The target was a bacterial kinesin light chain.

Target sequence: MAETLRAQGDLDGARRFQENVLEVRRRVLGEEHPNTLTSMNNLASTLKAQGDLEGARELIEKALEVRRRVLGEKHPNTTSSQWNLLQTLIAQKETAAANTLKTELAWLRAADPTRLSAGQKKIRSMLGFDDED

Starting nanobody, numbered sequentially along the chain rather than by an antibody scheme: EVQLVESGGGLVQAGGFLRLSCELRGSISSTDSVAWFRQAPGKEREFVAGMITESLKVEFVKGRFTISRDNAKSTVYLQMSSLKPEDTAIYFCARLDDGPGGGGGVSKMYWGRGTQVTVSS

The two are predicted to dock like this:
Amino acid sequence: MAETLRAQGDLDGARRFQENVLEVRRRVLGEEHPNTLTSMNNLASTLKAQGDLEGARELIEKALEVRRRVLGEKHPNTTSSQWNLLQTLIAQKETAAANTLKTELAWLRAADPTRLSAGQKKIRSMLGFDDED
Amino acid sequence: EVQLVESGGGLVQAGGFLRLSCELRGSISSTDSVAWFRQAPGKEREFVAGMITESLKVEFVKGRFTISRDNAKSTVYLQMSSLKPEDTAIYFCARLDDGPGGGGGVSKMYWGRGTQVTVSS
């Protein structure tokens, strides 16, 4: 119980800091700057941990839209955003949308592991694709 | 282990100046942000200033408090000027471990123990 209350206080602090960081990055760097997108995804993770799934989804979808266009579908940062959105959709019980994202990530199954980032390898493992190596 | 060690607090008269220091010890990721918060008696802890990158900062007490960083010393500063009695608080340095930017893990706040700033008259 005491650990849960401390963790909630840490999440509140993180959220306040991250909201301020995002606001400044939007203004100074612009909405589509890589660092602004990172701030969106990081704040989304904090919101998700606090139970604000709709707020988290909104930020992740915006960041993913830009990353797909600018970085491409196989870029590690795009994969990370897809994974974050997938976890959010699962938590919202949006089964059809979640399955669509799983299909988008299916390329990880056949990908050369030496060409994947550490984060992509972890996501590949969490999706159950390790047995194909 | 990550540690943040604040120093530079004390008693100062209104209108005065202080520089708070926060030494960052342990493993520090380039995606980590550092910030100063303060907590006055009976109030919630509030954000004061943050350093997102070496060159990008957020300052909410505009014109009076300035955040800066010395990477060679792994130290973040809060320069406080034109101090007022309402600035009296415990000032905390904080580090946000944001992870890899894809949202795969929960961000974690690391707090220092705080340094007291008391502004008299």

All structures and binding outcomes here were predicted by computer, and none was measured in an experiment.

The first design made the mutation Leu56Trp in the nanobody's CDR2, and it ranked lower than the starting sequence. Neither version could be placed on the target with confidence, so no contact explained why the larger, aromatic side chain fared worse. The starting sequence remained the current lead.

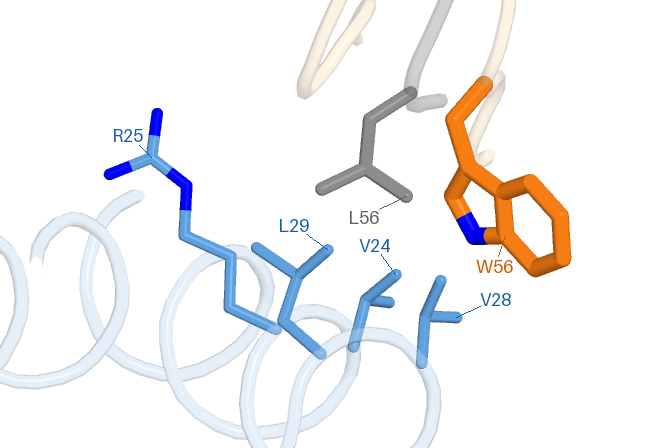
Leu56Trp with target residues Val24, Arg25, Val28 and Leu29; in the close-ups, the old side chain is gray, the new one orange and the target's residues blue. Only one of the repeated predictions is pictured each time, with dashes for its possible hydrogen bonds; a bond that most other predictions lack is treated as absent in the text.

Gly99Asn, in CDR3, was predicted to be harmless, leaving the ranking about where it was. Asparagine adds a polar side chain and allows the backbone less freedom than glycine, but the model still found no reliable binding position. The mutation was not kept.

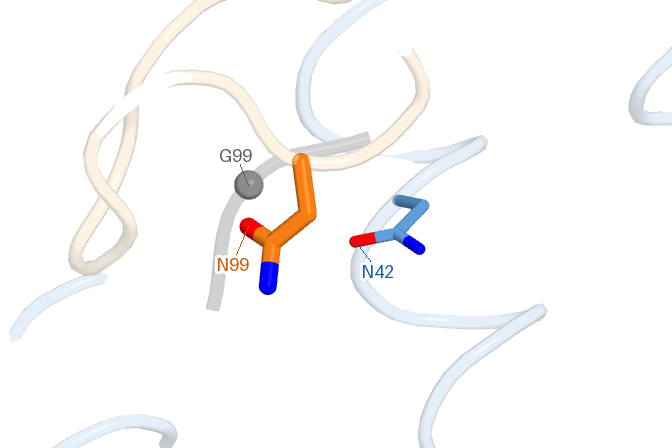
Gly99Asn with the target's Asn42.

Two more CDR3 mutations, Gly102Arg and Ser107Arg, were together predicted to be harmful. Both put a long, positively charged side chain in place of a very small residue. With the complex still uncertain, the drop could not be traced to a contact or to either arginine, and both were discarded.

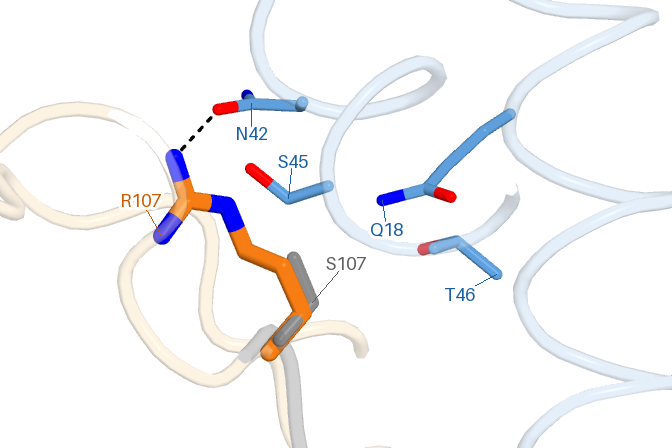
Ser107Arg with target residues Gln18, Asn42, Ser45 and Thr46.

With Gly50Arg and Leu56Ser, both in CDR2, the modelled interaction got weaker. One added bulk and charge, while the other exchanged a hydrophobic side chain for a small polar one. Again there was no dependable structure to interpret, and the starting sequence stayed in front.

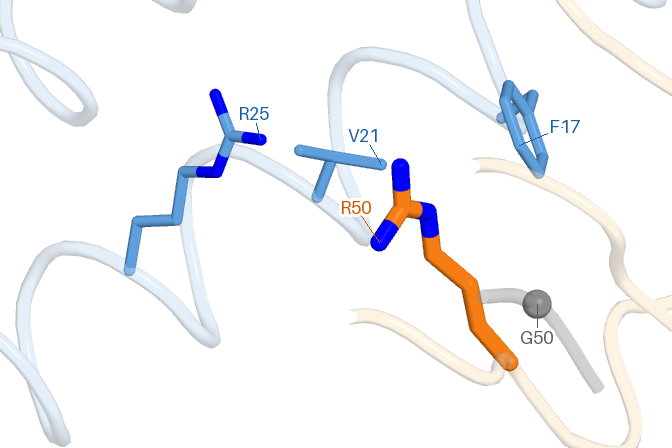
Gly50Arg with target residues Phe17, Val21 and Arg25.

The next design combined Asp98Leu and Met109His in CDR3 and ranked lower. It removed a negative charge at one position and made the other more polar. How the nanobody met the target remained unresolved, so the cause was unclear, and neither mutation was carried forward.

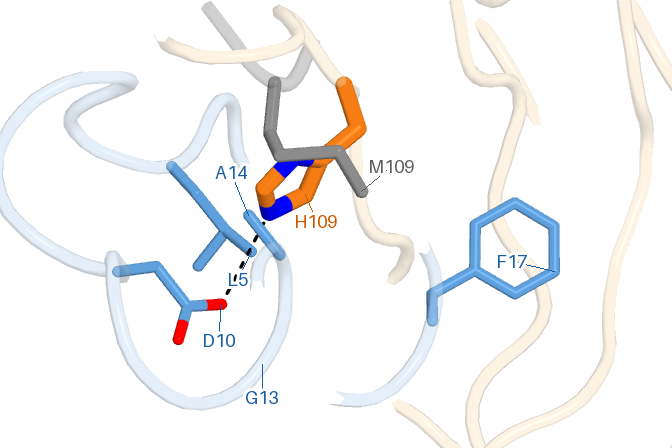
Met109His with target residues Leu5, Asp10, Gly13, Ala14 and Phe17.

Pairing Thr53Asp in CDR2 with Gly104Phe in CDR3 was expected to enhance affinity greatly. For the first time, the nanobody settled into a well-defined position. Its new Asp53 formed a salt bridge with the target's Arg25, and its Phe104 rested against the target's Trp83, Gly119, Lys122 and Ile123.

Both made chemical sense. Aspartate complements arginine's charge, and a phenyl ring can cover a tryptophan and its nonpolar neighbors in a way glycine cannot. The two probably anchored the nanobody at separate parts of the target, though their individual shares of the gain were unknown. This design became the current lead.

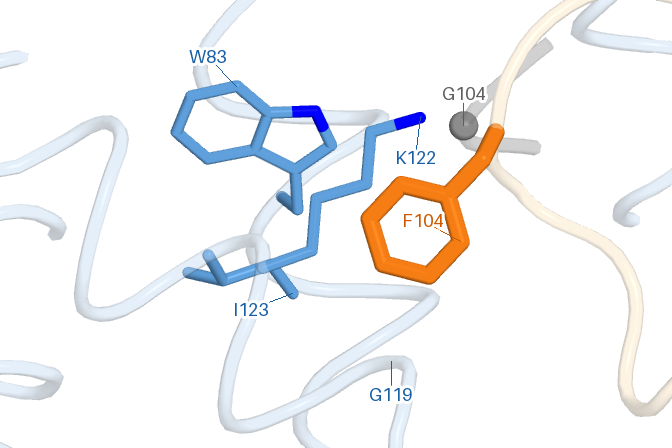
Gly104Phe with target residues Trp83, Gly119, Lys122 and Ile123.

Adding Asp98Glu and Gly99Asn to CDR3 made the modelled interaction stronger. The binder's Asp98 had hydrogen-bonded to the target's Asn42, whereas glutamate, one carbon longer, formed a salt bridge with the target's Arg25. The binder's Asn99 made a backbone hydrogen bond to Asn42, where glycine had held no consistent contact. Further along the loop, Gly101 and Gly102 gained backbone hydrogen bonds to the target's Arg67 and Asn84, respectively.

The extra reach and a better-seated loop could both have helped. Gly99Asn had made no difference alone, but that was before the nanobody had a defined position, so it did not prove that Glu98 deserved all the credit. Both mutations entered the current lead.

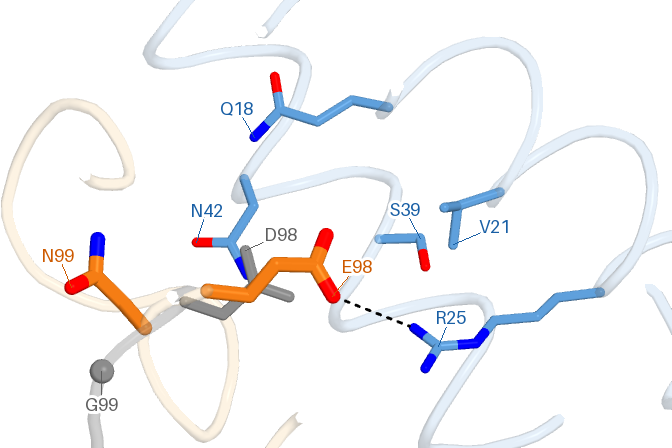
Asp98Glu and Gly99Asn with target residues Gln18, Val21, Arg25, Ser39 and Asn42.

Ala35Thr in CDR1, together with Leu96Phe in CDR3, was predicted to be very harmful. In the current lead, the binder's Ala35 and Leu96 both lay against the target's Phe17, and Leu96 also touched its Gln18. After the mutations, the complex could no longer be modelled with confidence. Both replacements were larger, which suggested crowding around Phe17, although either one could have been responsible. Alanine and leucine stayed.

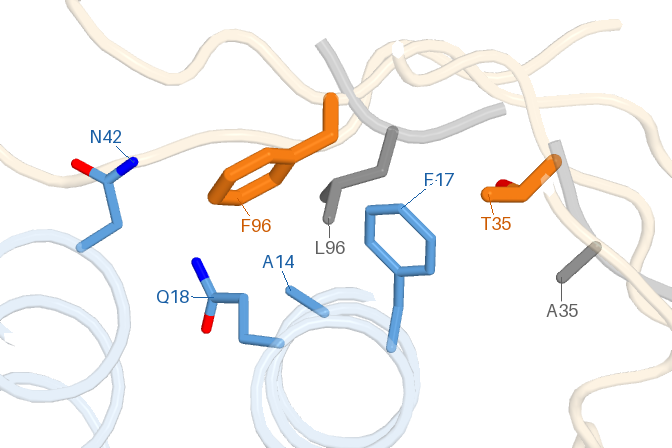
Leu96Phe and Ala35Thr with target residues Ala14, Phe17, Gln18 and Asn42.

The CDR2 mutation Val58Ile ranked about level with the current lead. Isoleucine touched the target's Asn20 and Val24, just as valine had. The site seemed to have room for the extra carbon but nothing new for it to reach, and valine was retained.

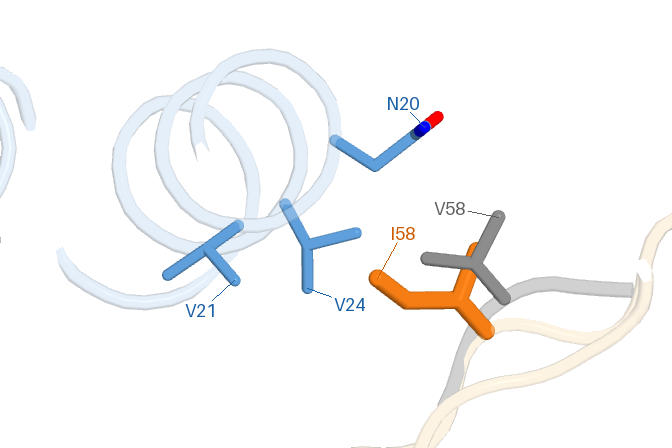
Val58Ile with target residues Asn20, Val21 and Val24.

Val58Gln in CDR2 and Glu98His in CDR3 gave a design that ranked far lower. The binder's Gln58 still lay against the target's Asn20 and Val24. His98, however, gave up the salt bridge to the target's Arg25 and made a backbone hydrogen bond to its Asn42 instead. The binder's Asn99 lost its own bond to Asn42, and its Val106 came away from the target's Leu11.

Histidine cannot supply a negative charge, so the missing salt bridge was a plausible cause. A polar glutamine beside Val24 may also have carried a cost. Neither mutation was kept.

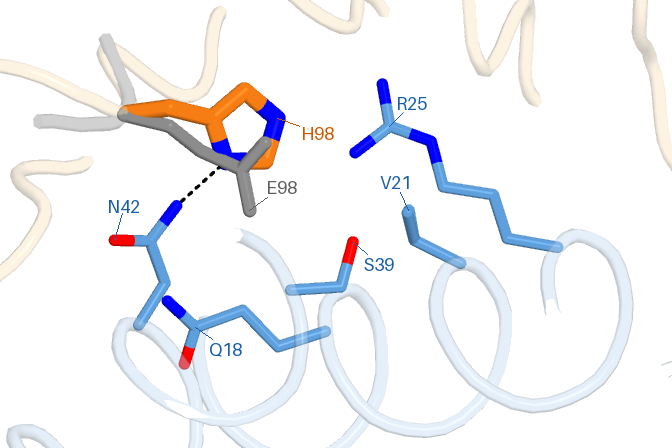
Glu98His with target residues Gln18, Val21, Arg25, Ser39 and Asn42.

Asn99Pro and Phe104Asp, both in CDR3, were expected to reduce affinity. Proline, which restricts the backbone and lacks an amide hydrogen, only grazed the target's Asn42. The binder's Phe104 had covered the target's Trp83, Gly119, Lys122, Ile123 and Met126. Aspartate hydrogen-bonded to Trp83 and touched Asn84, but left the rest of that patch.

Elsewhere, the binder's Glu98 traded its salt bridge for hydrogen bonds to the target's Gln18 and Asn42, and its Leu96 reached the target's Ala14. Gly102 and Val106 in the same loop lost their contacts with the target's Asn84 and Leu11. The new interactions apparently did not make up for the old ones, and the current lead stood.

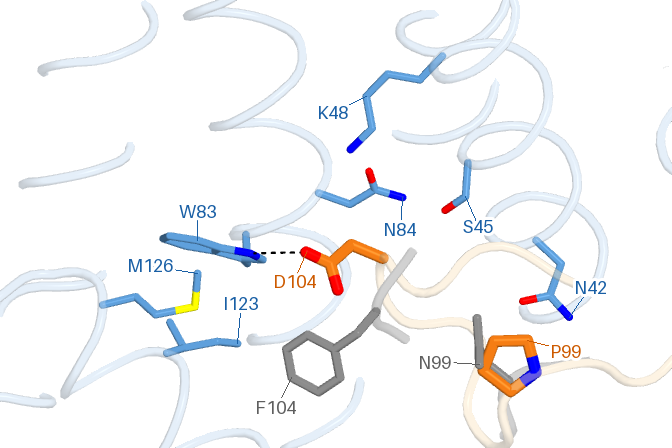
Phe104Asp and Asn99Pro with target residues Asn42, Ser45, Lys48, Trp83, Asn84, Ile123 and Met126.

Phe104Lys on its own also ranked lower. The ring's packing was gone, and the lysine put a positive charge near the target's Lys122. The binder's Glu98 again left the target's Arg25 for Asn42, and its Leu96 again met Ala14, while Asn99 and Gly101 lost their backbone bonds to the target's Asn42 and Arg67.

As a single mutation, this showed that position 104 mattered in its own right. Charge repulsion may have contributed, but the design with aspartate had dropped too, making lost hydrophobic packing the simplest shared explanation. Phenylalanine stayed.

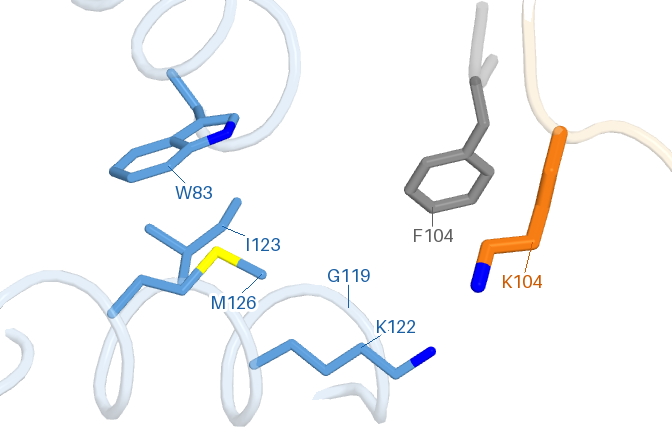
Phe104Lys with target residues Trp83, Gly119, Lys122, Ile123 and Met126.

Back in CDR2, Ile52Tyr left the modelled interaction essentially unchanged. Tyrosine kept isoleucine's contacts with the target's Val21 and Val24 and extended to its Phe17. The contacts did not explain why that extra reach brought no gain, and the current lead kept isoleucine.

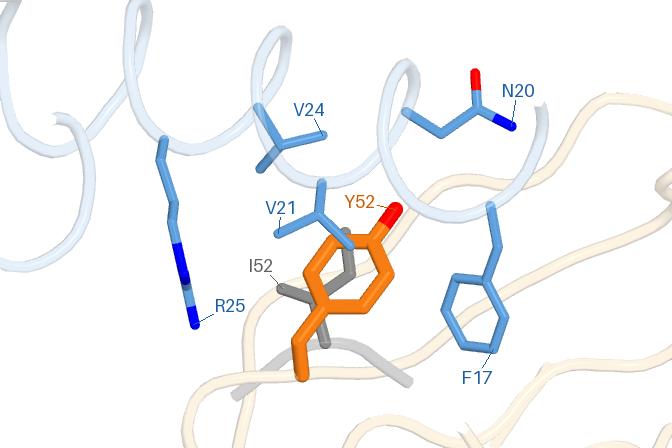
Ile52Tyr with target residues Phe17, Asn20, Val21, Val24 and Arg25.

Ser33Tyr in CDR1 and Gly103Leu in CDR3 were expected to reduce affinity sharply. Locally, both gained contacts. The binder's Ser33 had touched the target's Phe17, and tyrosine added Val21 and a hydrogen bond to Ser39. The binder's Gly103 had only brushed the target's Asn42, Ser45, Ser80 and Asn84, whereas leucine pressed against Ser80, Trp83 and Ile123.

But the whole nanobody shifted. Its Phe47 left the target's Asn20, and its Ile52 left Val21 and Val24. Its Gly101 bonded to the target's Ser80, and its Arg45 formed a salt bridge with the target's Asp10 while also nearing the like-charged Arg6. The added bulk at one or both positions probably displaced good packing elsewhere. Both mutations were dropped.

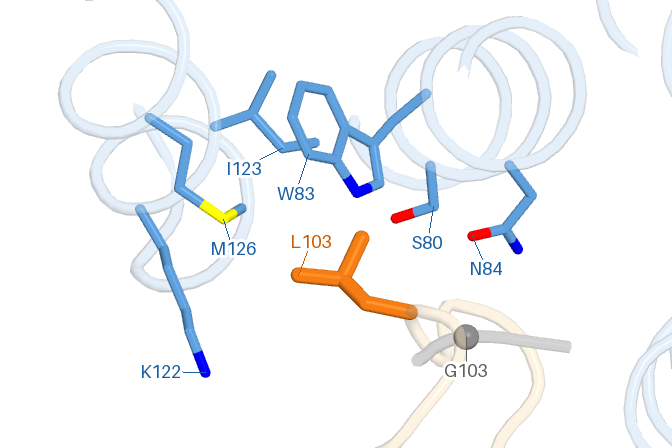
Gly103Leu with target residues Ser80, Trp83, Asn84, Lys122, Ile123 and Met126.

Ser33Leu, alone in CDR1, was predicted to be helpful. Leucine kept the contact with the target's Phe17 and added Val21, at the price of the backbone bond between the binder's Gly102 and the target's Asn84. A medium-sized hydrophobic side chain seemed to suit this nonpolar surface better than serine. Tyrosine had reached the same residues, but it had been tested only alongside Gly103Leu, so its own effect remained unknown. Leu33 was kept.

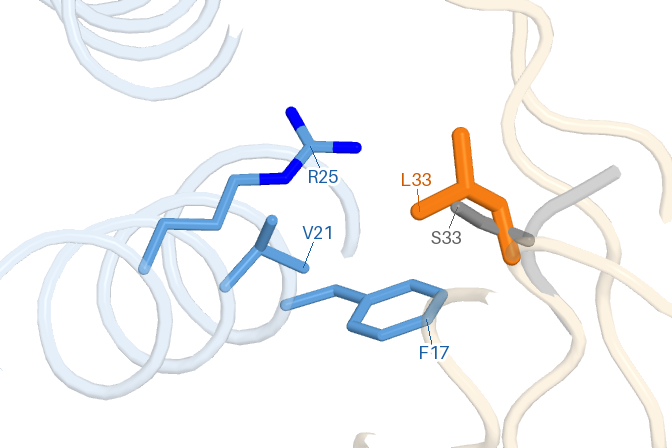
Ser33Leu with target residues Phe17, Val21 and Arg25.

That design was the best overall. Carrying Ser33Leu, Thr53Asp, Asp98Glu, Gly99Asn and Gly104Phe, it ranked far higher than the starting nanobody and had a confidently predicted interface.

Final sequence: EVQLVESGGGLVQAGGFLRLSCELRGSISSTDLVAWFRQAPGKEREFVAGMIDESLKVEFVKGRFTISRDNAKSTVYLQMSSLKPEDTAIYFCARLDENPGGGFGVSKMYWGRGTQVTVSS

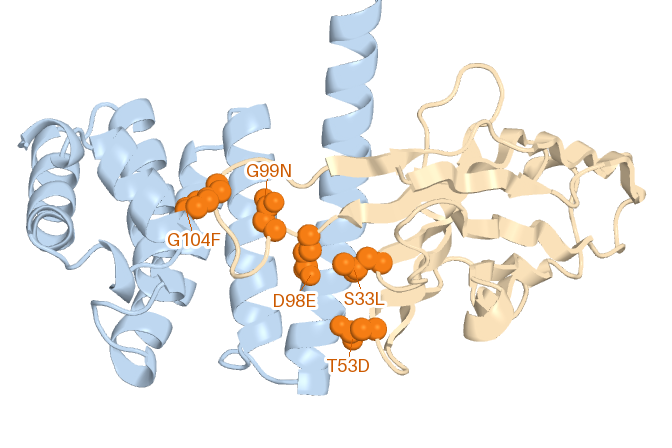
The whole final complex, with the target pale blue, the binder pale orange and the side chains that differ from the start shown as orange spheres.

The predictions favored a binder that covered two hydrophobic patches and paired with the arginine at target position 25. On the patch around the target's Phe17, Val21 and Val24, that meant small to medium nonpolar side chains: the binder's Leu33, Ala35, Ile52, Val58 and Leu96. On the patch around the target's Trp83 and Ile123, it meant an aromatic ring at binder position 104. The target's Arg25 was best served by acidic side chains, Asp53 and Glu98, while the CDR3 backbone at positions 99, 101 and 102 bonded to the target's Asn42, Arg67 and Ser80.

Binder positions 52 and 58 tolerated tyrosine and isoleucine, respectively, without benefit. The predictions disfavored a charge at position 104, designs that gave up the Glu98 salt bridge, and added bulk at positions 35 and 96 together or at 33 and 103 together. Extra contacts tended to pay only when the rest of the interface stayed largely in place.